# Antibody side chains at a helical site on a KfrA domain

The target is a KfrA N-terminal DNA-binding domain-containing protein from Sphingomonas, and the sequence used here may cover only one domain of it.

Target sequence: MTDGTTSPQVSPQPTTSPPPSNHRPSTIERAYQLARSGSCGSVDDVRRSLVAEGHDSVLAHLSGPTIRRALAALCKSAVETR

The binder is an antibody Fv, numbered sequentially along each chain.

Starting design: VH: QVQLVQSGAEVKKPGSSVKVSCKASGGSLRFQFVSWVRQAPGQGLEWMGWIFLFLGTANYAQKFQGRVIITADESSNTAYMELNSLKSEDTAVYYCAKMGVDDYSSDSDIDLLINAIWGQGTMVTVSS VL: DIVLTQTPLSLPVSLGDQASISCRSSQSLLDSDGDNYLHWYLQKPGQSPKLLIYKASNRASGVPDRFSGSGSGTDFTLKISRVEAEDLGVYFCSQQLEPLHTTFGAGTKLELK

This is the structural model for those sequences.
């Protein structure tokens, strides 16, 4: 019974990991995540981390005064609550 | 074109809690800050705190720290403010206001961190 | 905390008058970006506040050009060149020098004589 019931299993060896789910954040989403994390004390820290993570056109994404003030506020809030 | 619609008026007893909702239509609050501001009858405006909906990150004015809880449900485009241990001096109209952050598709300064769009207000009356 | 002091607290006018409302801040509201983070709101009776002027001198969308804001640092002024009936209500200045931290002046009630 145990050995005599082999079904042929076409079990392809996985050559890659399962694809990650589509949870990779956009540059803007990642900027906000970094600002909230408490690991960035300033907008420049966020910008440097985005560049290090391989995001493109980071300076353009973060050039507006509105997003810069929002990121700065999130960085400050995160540091104050650590 | 964003509109903020708040939950209806409430009458509460001292010591109880109230939770006011603020739902947006005509635009997403996902990358937006929503602030809460109250106004006692015949009085000025008093800022209570804000929430950033995408991350659920909230910050509170010192006066309300420990009594106010600001939350959000990004999927329903709704922010909430809960005030606990109510006293008669908490009788006020409670407003939500959108503080826009450009999602980087526009350079408009008017969408900024300014309380530009306000809900209609929710009267909360605290009486014995 | 930044304190905003509005004067006058009550401003009786006749229709067609020029009106002037002052807001003084306990600290400079001029940010390092060169902007003054002082805003003006009008609250008409029974309504929520509406933004009139942002960053000291910029009119919000749909605000008539009879409204103008001026000033820098600690002293700011809202002027209405010719008061109309729809302008009656309470005017608040508000500051936001530190992003997302808002305080408000006590308000100035613009009312008919």
């Amino acid at each position: 019974m145990t050995d005599g019931t082999t079904s042929p299993q076409v079990s392809p060896q996985p050559t890659t990991s399962p694809p990650p789910s589509n949870h990779r954040p956009s540059t803007i989403e990642r900027a906000y995540q970094l600002a909230r994390s408490g690991s960035c004390g300033s907008v420049d820290d966020v910008r440097r981390s985005l560049v290090a993570e391989g995001h493109d056109s980071v300076l353009a994404h973060l050039s507006g005064p509105t997003i810069r003030r929002a990121l700065a506020a999130l960085c400050k809030s995160a540091v104050e609550t650590r | 074109q964003v509109q903020l619609v708040q939950s209806g008026a409430e009458v509460k007893k001292p010591g109880s809690s109230v939770k006011v909702s603020c739902k947006a239509s005509g635009g997403s609050l996902r990358f937006q800050f929503v602030s809460w501001v109250r106004q006692a009858p015949g009085q000025g405006l008093e800022w209570m705190g804000w929430i950033f909906l995408f991350l659920g990150t909230a910050n509170y004015a010192q006066k309300f720290q420990g009594r106010v809880i600001i939350t959000a449900d990004e999927s329903s485009n709704t922010a909430y403010m809960e005030l606990n241990s109510l006293k008669s001096e908490d009788t006020a109209v409670y407003y939500c206001a959108k503080m826009g952050v450009d999602d980087y598709s526009s350079d408009s300064d008017i969408d900024l961190l300014i309380n530009a769009i306000w809900g209609q207000g929710t009267m909360v009356t605290v009486s014995s | 905390d930044i304190v905003l002091t509005q004067t006058p607290l009550s401003l009786p006018v006749s229709l067609g008058d020029q009106a002037s409302i002052s807001c003084r801040s306990s600290q400079s509201l001029l940010d390092s970006d060169g902007d003054n983070y002082l805003h003006w709101y009008l609250q008409k009776p029974g309504q929520s506040p509406k933004l009139l002027i942002y960053k000291a001198s910029n009119r919000a969308s749909g605000v008539p050009d009879r409204f103008s804001g001026s000033g820098s640092g600690t002293d700011f002024t809202l002027k209405i060149s010719r008061v109309e009936a729809e302008d009656l209500g309470v005017y608040f200045c508000s500051q936001q020098l530190e992003p997302l931290h808002t305080t408000f002046g006590a308000g100035t009630k613009l009312e008919l004589k």

The site is helical and has two parts. One stretch of the target presents Glu29, Tyr32, Gln33 and Arg36, which face the heavy-chain loops CDR-H1 and CDR-H2. The other runs from about Pro65 to Glu80, with Ala70, Ala73 and Leu74 set between the basic residues Arg69 and Lys76, and both antibody chains reach it.

All structures and outcomes here are computed, not measured, with each swap judged by how a prediction rates the interface.

## Trial 1: Heavy-chain L112T

The CDR-H3 swap L112T leaves the modelled interface about the same, and it is not kept. Heavy-chain Leu112 rests against the target's Thr66, while the shorter, more polar threonine only grazes it. This suggests that the leucine's contact contributes little.

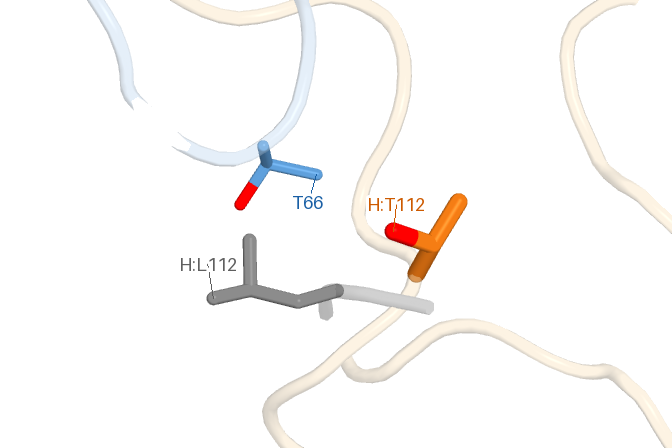
Heavy-chain L112T beside target Thr66, with the old side chain in gray, the new one in orange and target residues in blue. Each close-up shows one of several predicted models, with close polar atoms joined by dashes; the description keeps to bonds found in a majority of the models.

## Trial 2: Heavy-chain F33S and F54V

With F33S in CDR-H1 and F54V in CDR-H2, the modelled interface deteriorates sharply, and both are dropped. Heavy-chain Phe33 covers the target's Ala70 and Leu74, and Phe54 lies against its Glu29 and Tyr32. The variant cannot be placed reliably, so its contacts are unknown. Replacing broad rings with small side chains probably leaves nonpolar surface uncovered, although either swap could be responsible.

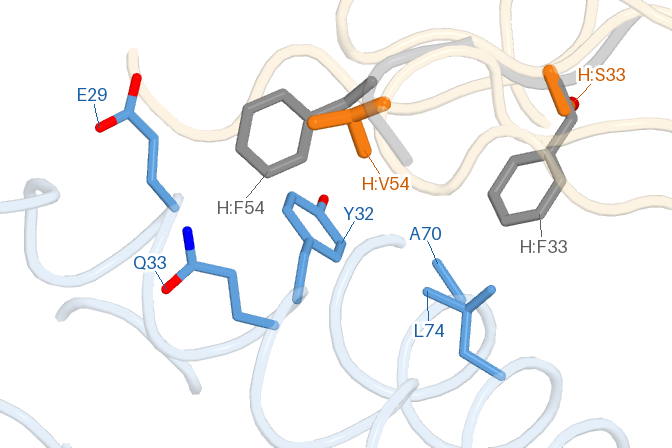
Heavy-chain F33S and F54V laid onto the earlier design's pose, with target Glu29, Tyr32, Gln33, Ala70 and Leu74.

## Trial 3: Heavy-chain L112I

L112I makes no appreciable difference to the modelled interface, so the starting design stands. The binder repositions, and the isoleucine holds no lasting contact where leucine met the target's Thr66. As with threonine, giving up that contact appears to cost little.

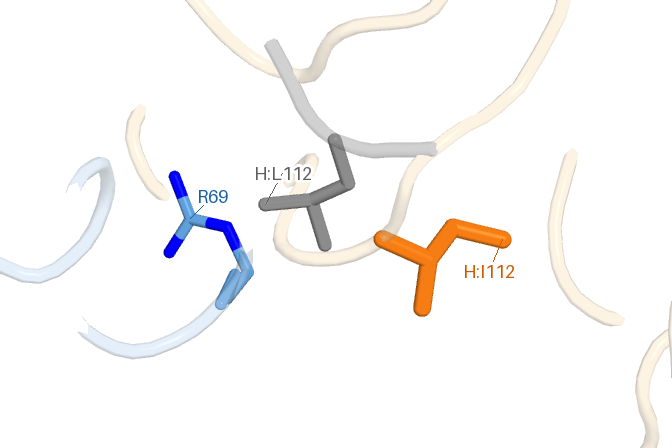
Heavy-chain L112I near target Arg69, with the old binder laid onto the new pose.

## Trial 4: Light-chain L97S

The modelled interface improves greatly with L97S in CDR-L3, and this becomes the best design so far. Light-chain Leu97 only brushes the target's Arg69, and serine makes no consistent contact at all. The changes are next door: light-chain Pro99 leaves Arg69 and meets the target's Lys76, while light-chain Gln96 loses a backbone hydrogen bond to Arg69. A small polar residue may let the loop settle more favorably, but the contacts alone do not explain so large a gain.

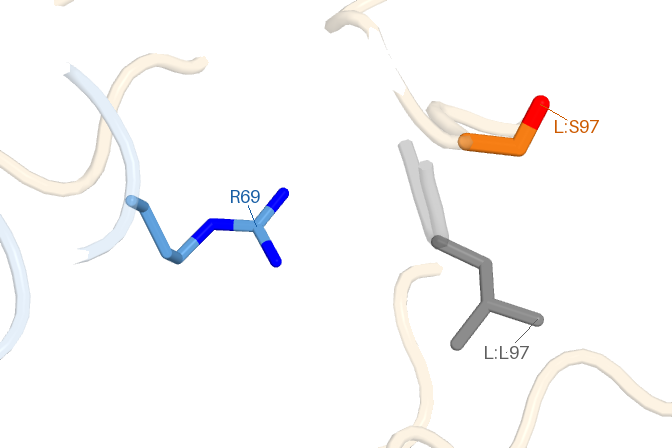
Light-chain L97S near target Arg69.

## Trial 5: Light-chain Q96N

Q96N shortens a CDR-L3 amide side chain, and the modelled interface deteriorates, so glutamine stays. Light-chain Asn96 forms a backbone hydrogen bond to the target's Arg69, which Gln96 was only skimming. However, the binder moves, and light-chain Pro99 returns from Lys76 to Arg69. This reverses the rearrangement of trial 4, suggesting that the loop's placement matters more than the hydrogen bond.

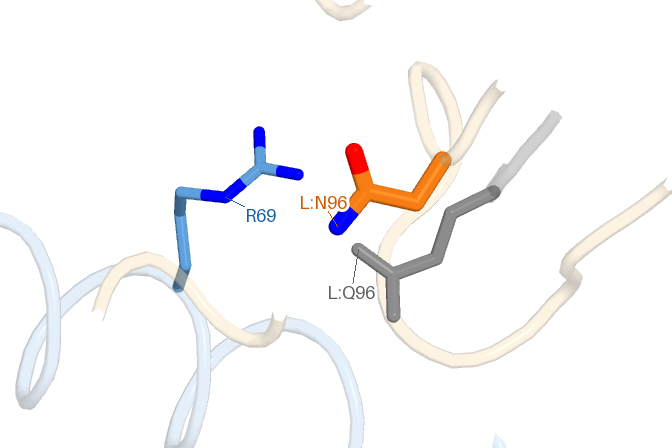
Light-chain Q96N beside target Arg69.

## Trial 6: Heavy-chain F54N and light-chain E98M

Together, heavy-chain F54N and light-chain E98M improve the modelled interface, and both are carried forward. In CDR-H2, Asn54 gives up the ring's contact with the target's Tyr32 and scarcely reaches Glu29. In CDR-L3, Glu98 lay against the target's Lys76, whereas Met98 stretches across Arg69, Ala72 and Ala73. Light-chain Gln96 also gains a hydrogen bond to Arg69, and Pro99 reaches the target's Ser77.

A flexible, nonpolar methionine suits the alanine methyl groups and the hydrocarbon stem of an arginine. It is the likelier source of the gain, though neither swap is tested alone.

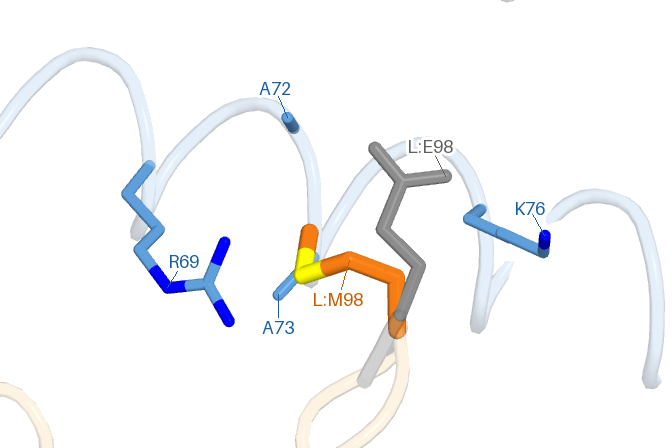
Light-chain E98M with target Arg69, Ala72, Ala73 and Lys76.

## Trial 7: Light-chain L100I and H101R

A large deterioration of the modelled interface follows L100I and H101R in CDR-L3, and neither is kept. Light-chain Leu100 sits against the target's Ala73, a contact that isoleucine loses. Neither histidine nor arginine at 101 engages the target consistently. As the binder changes position, heavy-chain Leu113 leaves Thr66 and Ala70, and light-chain Gln96 loses its hydrogen bond to Arg69. Branching near the backbone at 100 or a bulky charge at 101 may distort the loop, with effects that reach both chains.

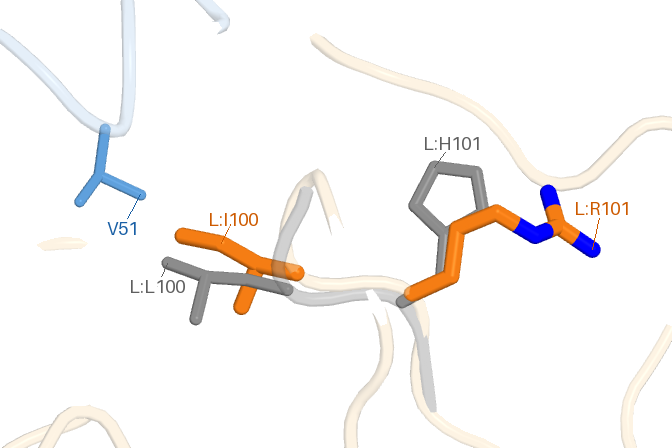
Light-chain L100I and H101R, with the old binder laid onto the new pose and target Val51 drawn.

## Trial 8: Heavy-chain L113I

The modelled interface deteriorates with L113I in CDR-H3, and leucine is retained. Heavy-chain Leu113 spans the target's Thr66, Arg69 and Ala70, while isoleucine keeps Thr66 and Ala70 but misses Arg69. Light-chain Gln96 picks up a backbone hydrogen bond to Arg69, evidently without compensating. The isomers are equally large and similarly nonpolar, so the preference probably comes from leucine branching farther from the backbone.

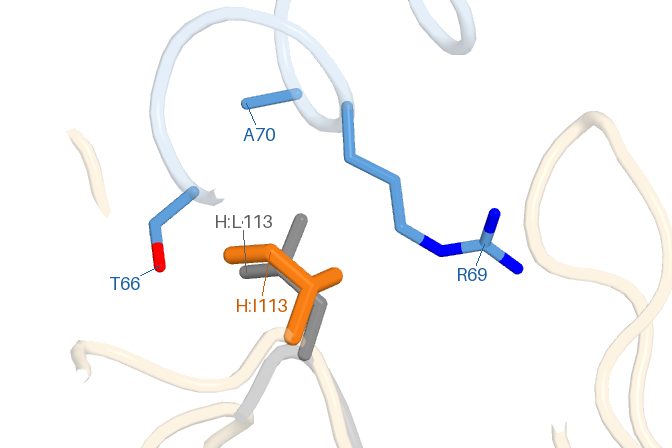
Heavy-chain L113I with target Thr66, Arg69 and Ala70.

## Trial 9: Heavy-chain F33R and T57V

Pairing F33R in CDR-H1 with T57V in CDR-H2 makes the modelled interface deteriorate severely, and the pair is discarded. No dependable placement emerges. Heavy-chain Thr57 had only glancing contact with the target's Arg36 and Leu74, and valine is similar in shape. The likelier cause is the arginine, which puts a charge where heavy-chain Phe33 covered nonpolar Ala70 and Leu74, but the trial does not separate them.

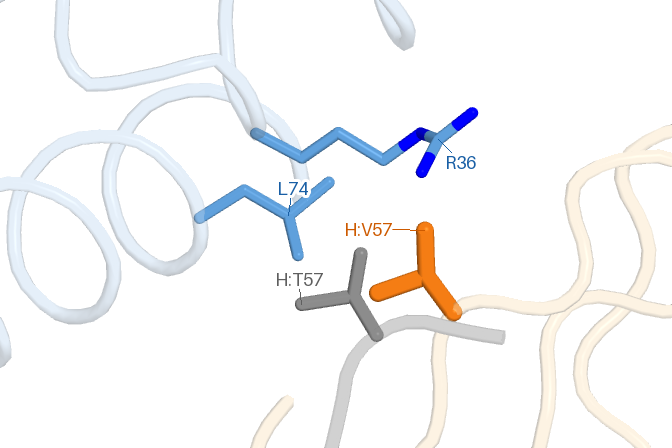
Heavy-chain T57V near target Arg36 and Leu74.

## Trial 10: Heavy-chain N54F and light-chain A60F

Heavy-chain N54F and light-chain A60F bring an improvement in the modelled interface and give a new best design so far. The binder adjusts its position, and the restored Phe54 lies against the target's Glu29 and Tyr32, where asparagine hardly reached Glu29. Light-chain position 60, in CDR-L2, has no regular target contact as either residue. The recovered ring-to-ring contact is the simplest explanation, although an indirect effect of Phe60 cannot be excluded.

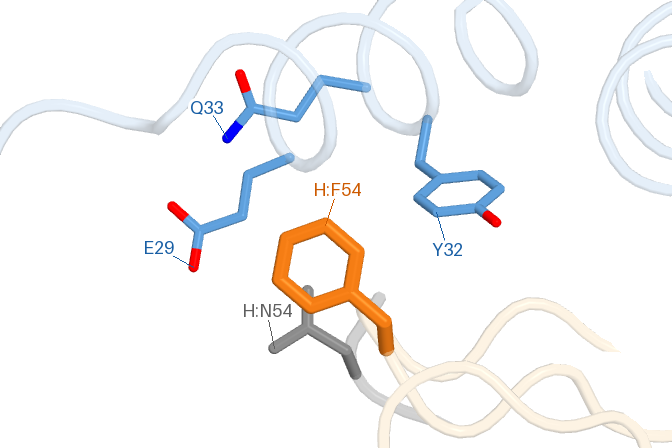
Heavy-chain N54F with target Glu29, Tyr32 and Gln33.

## Trial 11: Light-chain P99A

When P99A is made in CDR-L3, the modelled interface deteriorates, so proline remains. Light-chain Pro99 touches the target's Ala73, Lys76 and Ser77, and alanine keeps only Lys76. The binder also moves, and neighboring Met98 loses its hold on Arg69, Ala72 and Ala73. Proline's ring probably both supplies contact surface and constrains the backbone so that the methionine faces the helix.

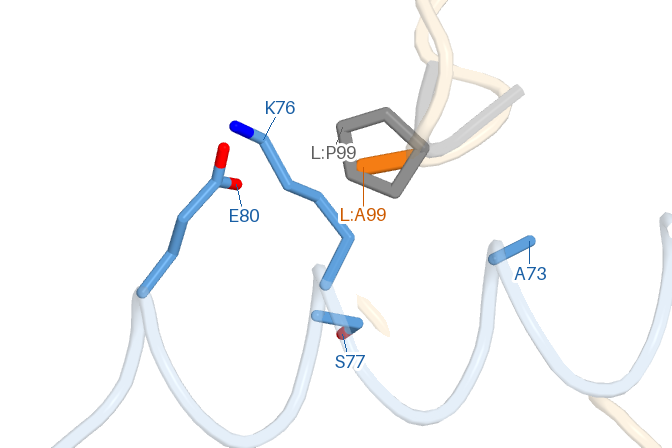
Light-chain P99A with target Ala73, Lys76, Ser77 and Glu80.

## Trial 12: Heavy-chain Y104G and L112R

Y104G and L112R, both in CDR-H3, leave the modelled interface essentially level and are not adopted. Heavy-chain Tyr104 only grazes the target's Thr66, and glycine loses that touch. Leu112 by now merely brushes Thr66 and Arg69, while Arg112 makes a backbone hydrogen bond to Thr66. Such drastic changes with so little effect suggest peripheral positions, unless a gain and a loss cancel.

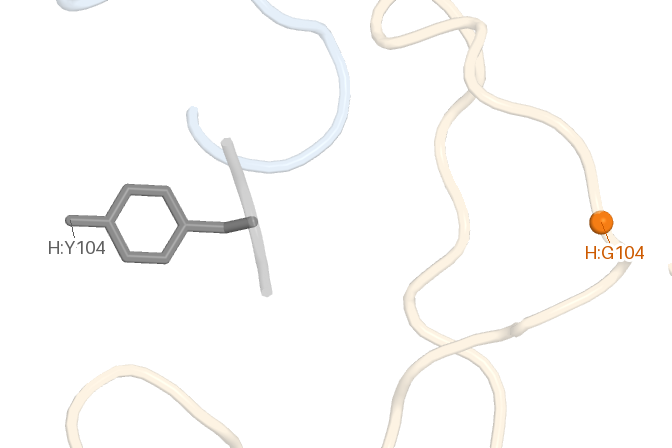
Heavy-chain Y104G, with the old binder laid onto the new pose and no target residue near enough to draw.

## Trial 13: Heavy-chain F52Y and L112G

The modelled interface deteriorates markedly with F52Y in CDR-H2 and L112G in CDR-H3, so both are set aside. The prediction finds no trustworthy arrangement of the complex. Heavy-chain Phe52 sits against the target's Tyr32 and Leu74, where an added hydroxyl might be crowded or buried without a partner. Position 112 is only in light contact and has tolerated other residues, which points toward F52Y, but glycine could also loosen its loop.

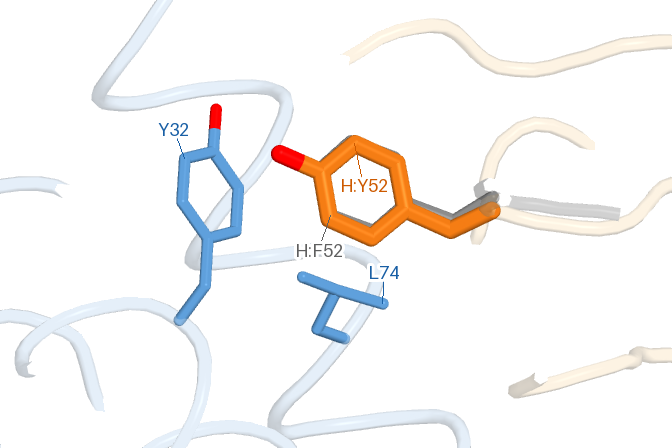
Heavy-chain F52Y with target Tyr32 and Leu74.

## Trial 14: Heavy-chain Y104H

With Y104H alone, the modelled interface holds steady, and the best design so far is unchanged. The smaller histidine ring lacks the tyrosine's faint contact with the target's Thr66. That contact seems dispensable, in keeping with trial 12.

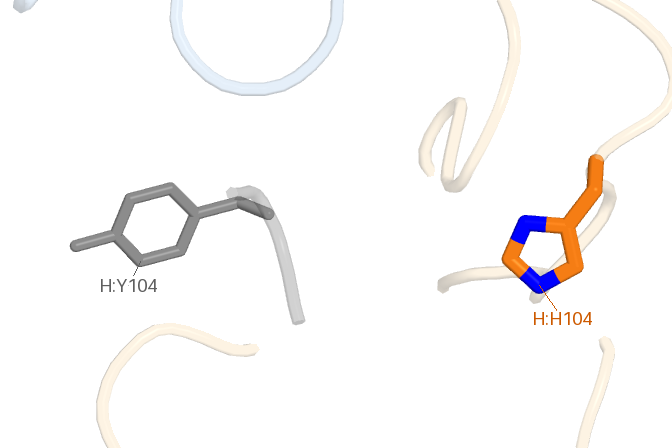
Heavy-chain Y104H, with the old binder laid onto the new pose and no target residue within drawing range.

## Trial 15: Heavy-chain L55Y

L55Y in CDR-H2 causes the modelled interface to deteriorate and is not carried forward. Like leucine, heavy-chain Tyr55 lies against the target's Gln33 and Arg36, and it adds a hydrogen bond to Gln33. Light-chain Leu100 also gains contact with Arg69. The contacts therefore do not explain the decline, though the larger, rigid ring may fit less comfortably.

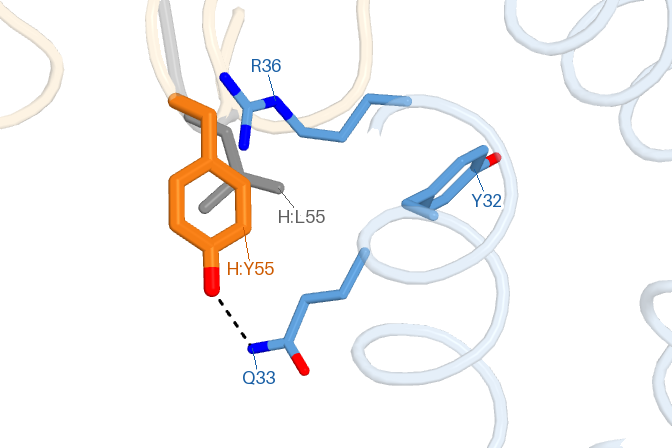
Heavy-chain L55Y with target Tyr32, Gln33 and Arg36.

## Trial 16: Heavy-chain F33R and light-chain Y37L

Under heavy-chain F33R and light-chain Y37L, the modelled interface deteriorates steeply, and neither swap is retained. The variant has no reliable placement. The swaps remove Phe33's ring from the target's Ala70 and Leu74, and the CDR-L1 tyrosine from Arg69, whose positive charge an aromatic face suits. Every variant lacking Phe33 has fared this way, which implicates that position, although each also carries another swap.

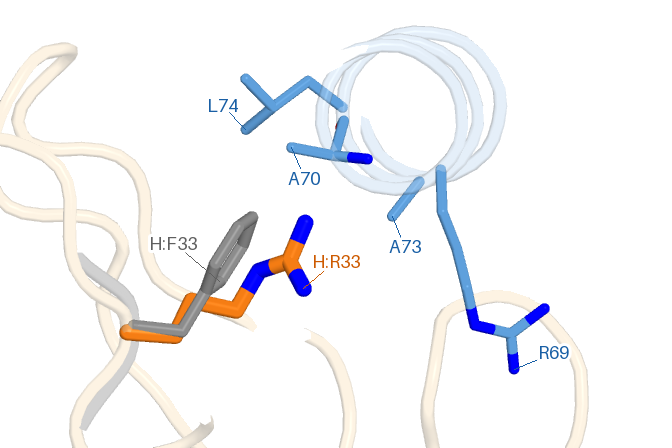
Heavy-chain F33R laid onto the earlier design's pose, with target Arg69, Ala70, Ala73 and Leu74.

## Trial 17: Heavy-chain Y104H and S108A

Combining Y104H and S108A in CDR-H3 has no clear effect on the modelled interface, and they are not kept. Heavy-chain Tyr104 and Ser108 each skim the target's Thr66, and neither replacement stays in contact. Since Y104H is neutral alone, the serine's hydroxyl appears to matter little as well.

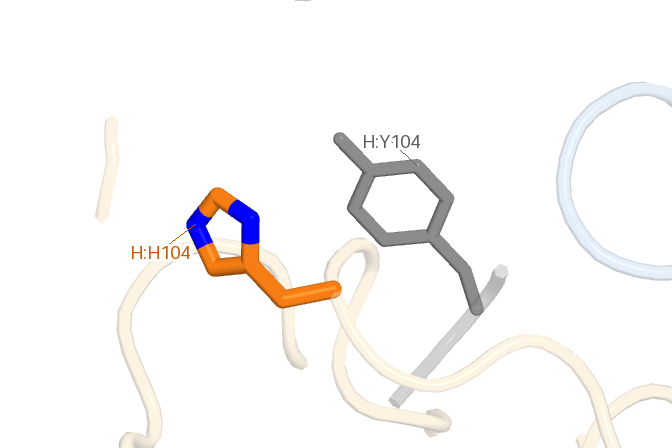
Heavy-chain Y104H, with the old binder laid onto the new pose and no target residue close enough to show.

## The final design

The best design overall comes from trial 10. It carries light-chain A60F, L97S and E98M, and its heavy chain is back to the starting sequence. Its modelled interface is confidently predicted and greatly improved over the start.

Final design: VH: QVQLVQSGAEVKKPGSSVKVSCKASGGSLRFQFVSWVRQAPGQGLEWMGWIFLFLGTANYAQKFQGRVIITADESSNTAYMELNSLKSEDTAVYYCAKMGVDDYSSDSDIDLLINAIWGQGTMVTVSS VL: DIVLTQTPLSLPVSLGDQASISCRSSQSLLDSDGDNYLHWYLQKPGQSPKLLIYKASNRFSGVPDRFSGSGSGTDFTLKISRVEAEDLGVYFCSQQSMPLHTTFGAGTKLELK

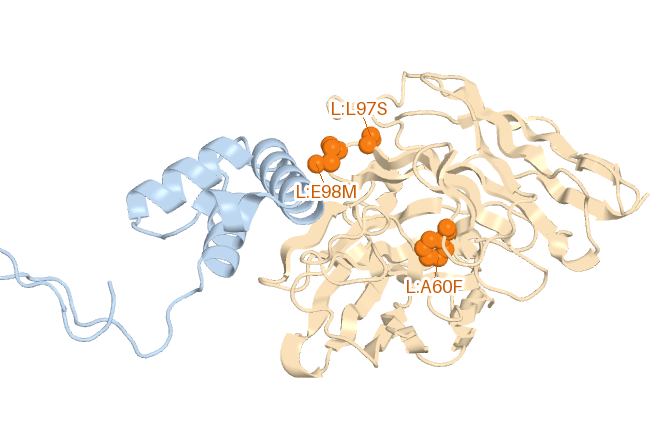
The whole final complex, with the target in pale blue, the binder in pale orange and side chains that differ from the start as orange spheres.

## What this target wants from a binder

The predictions favor aromatic cover over the target's Tyr32, Ala70 and Leu74, supplied by heavy-chain Phe31, Phe33, Trp50, Phe52 and Phe54. Variants with serine or arginine at 33, or tyrosine at 52, fare very poorly, though always alongside another swap. Heavy-chain Arg30 forms a salt bridge with Glu29 and Asn59 hydrogen-bonds to Ser77, but these, like Phe31 and Trp50, are untested.

Along the target helix from Thr66 to Ser77, the predictions favor well-fitted nonpolar side chains: heavy-chain Leu113 and light-chain Met98, Pro99 and Leu100. Light-chain Tyr37 and Gln96 give Arg69 an aromatic neighbor and a hydrogen bond. Serine in place of leucine at light-chain 97 is the clearest single gain, apparently through the placement of its loop.

The predictions disfavor replacing the proline, turning the leucine at heavy-chain 113 into isoleucine, and combining light-chain L100I with H101R. Nor does a new hydrogen bond guarantee a gain, as light-chain Asn96 and heavy-chain Tyr55 show. Heavy-chain positions 104, 108 and 112 appear to offer room for variation, but none of the swaps tried there improves the modelled interface.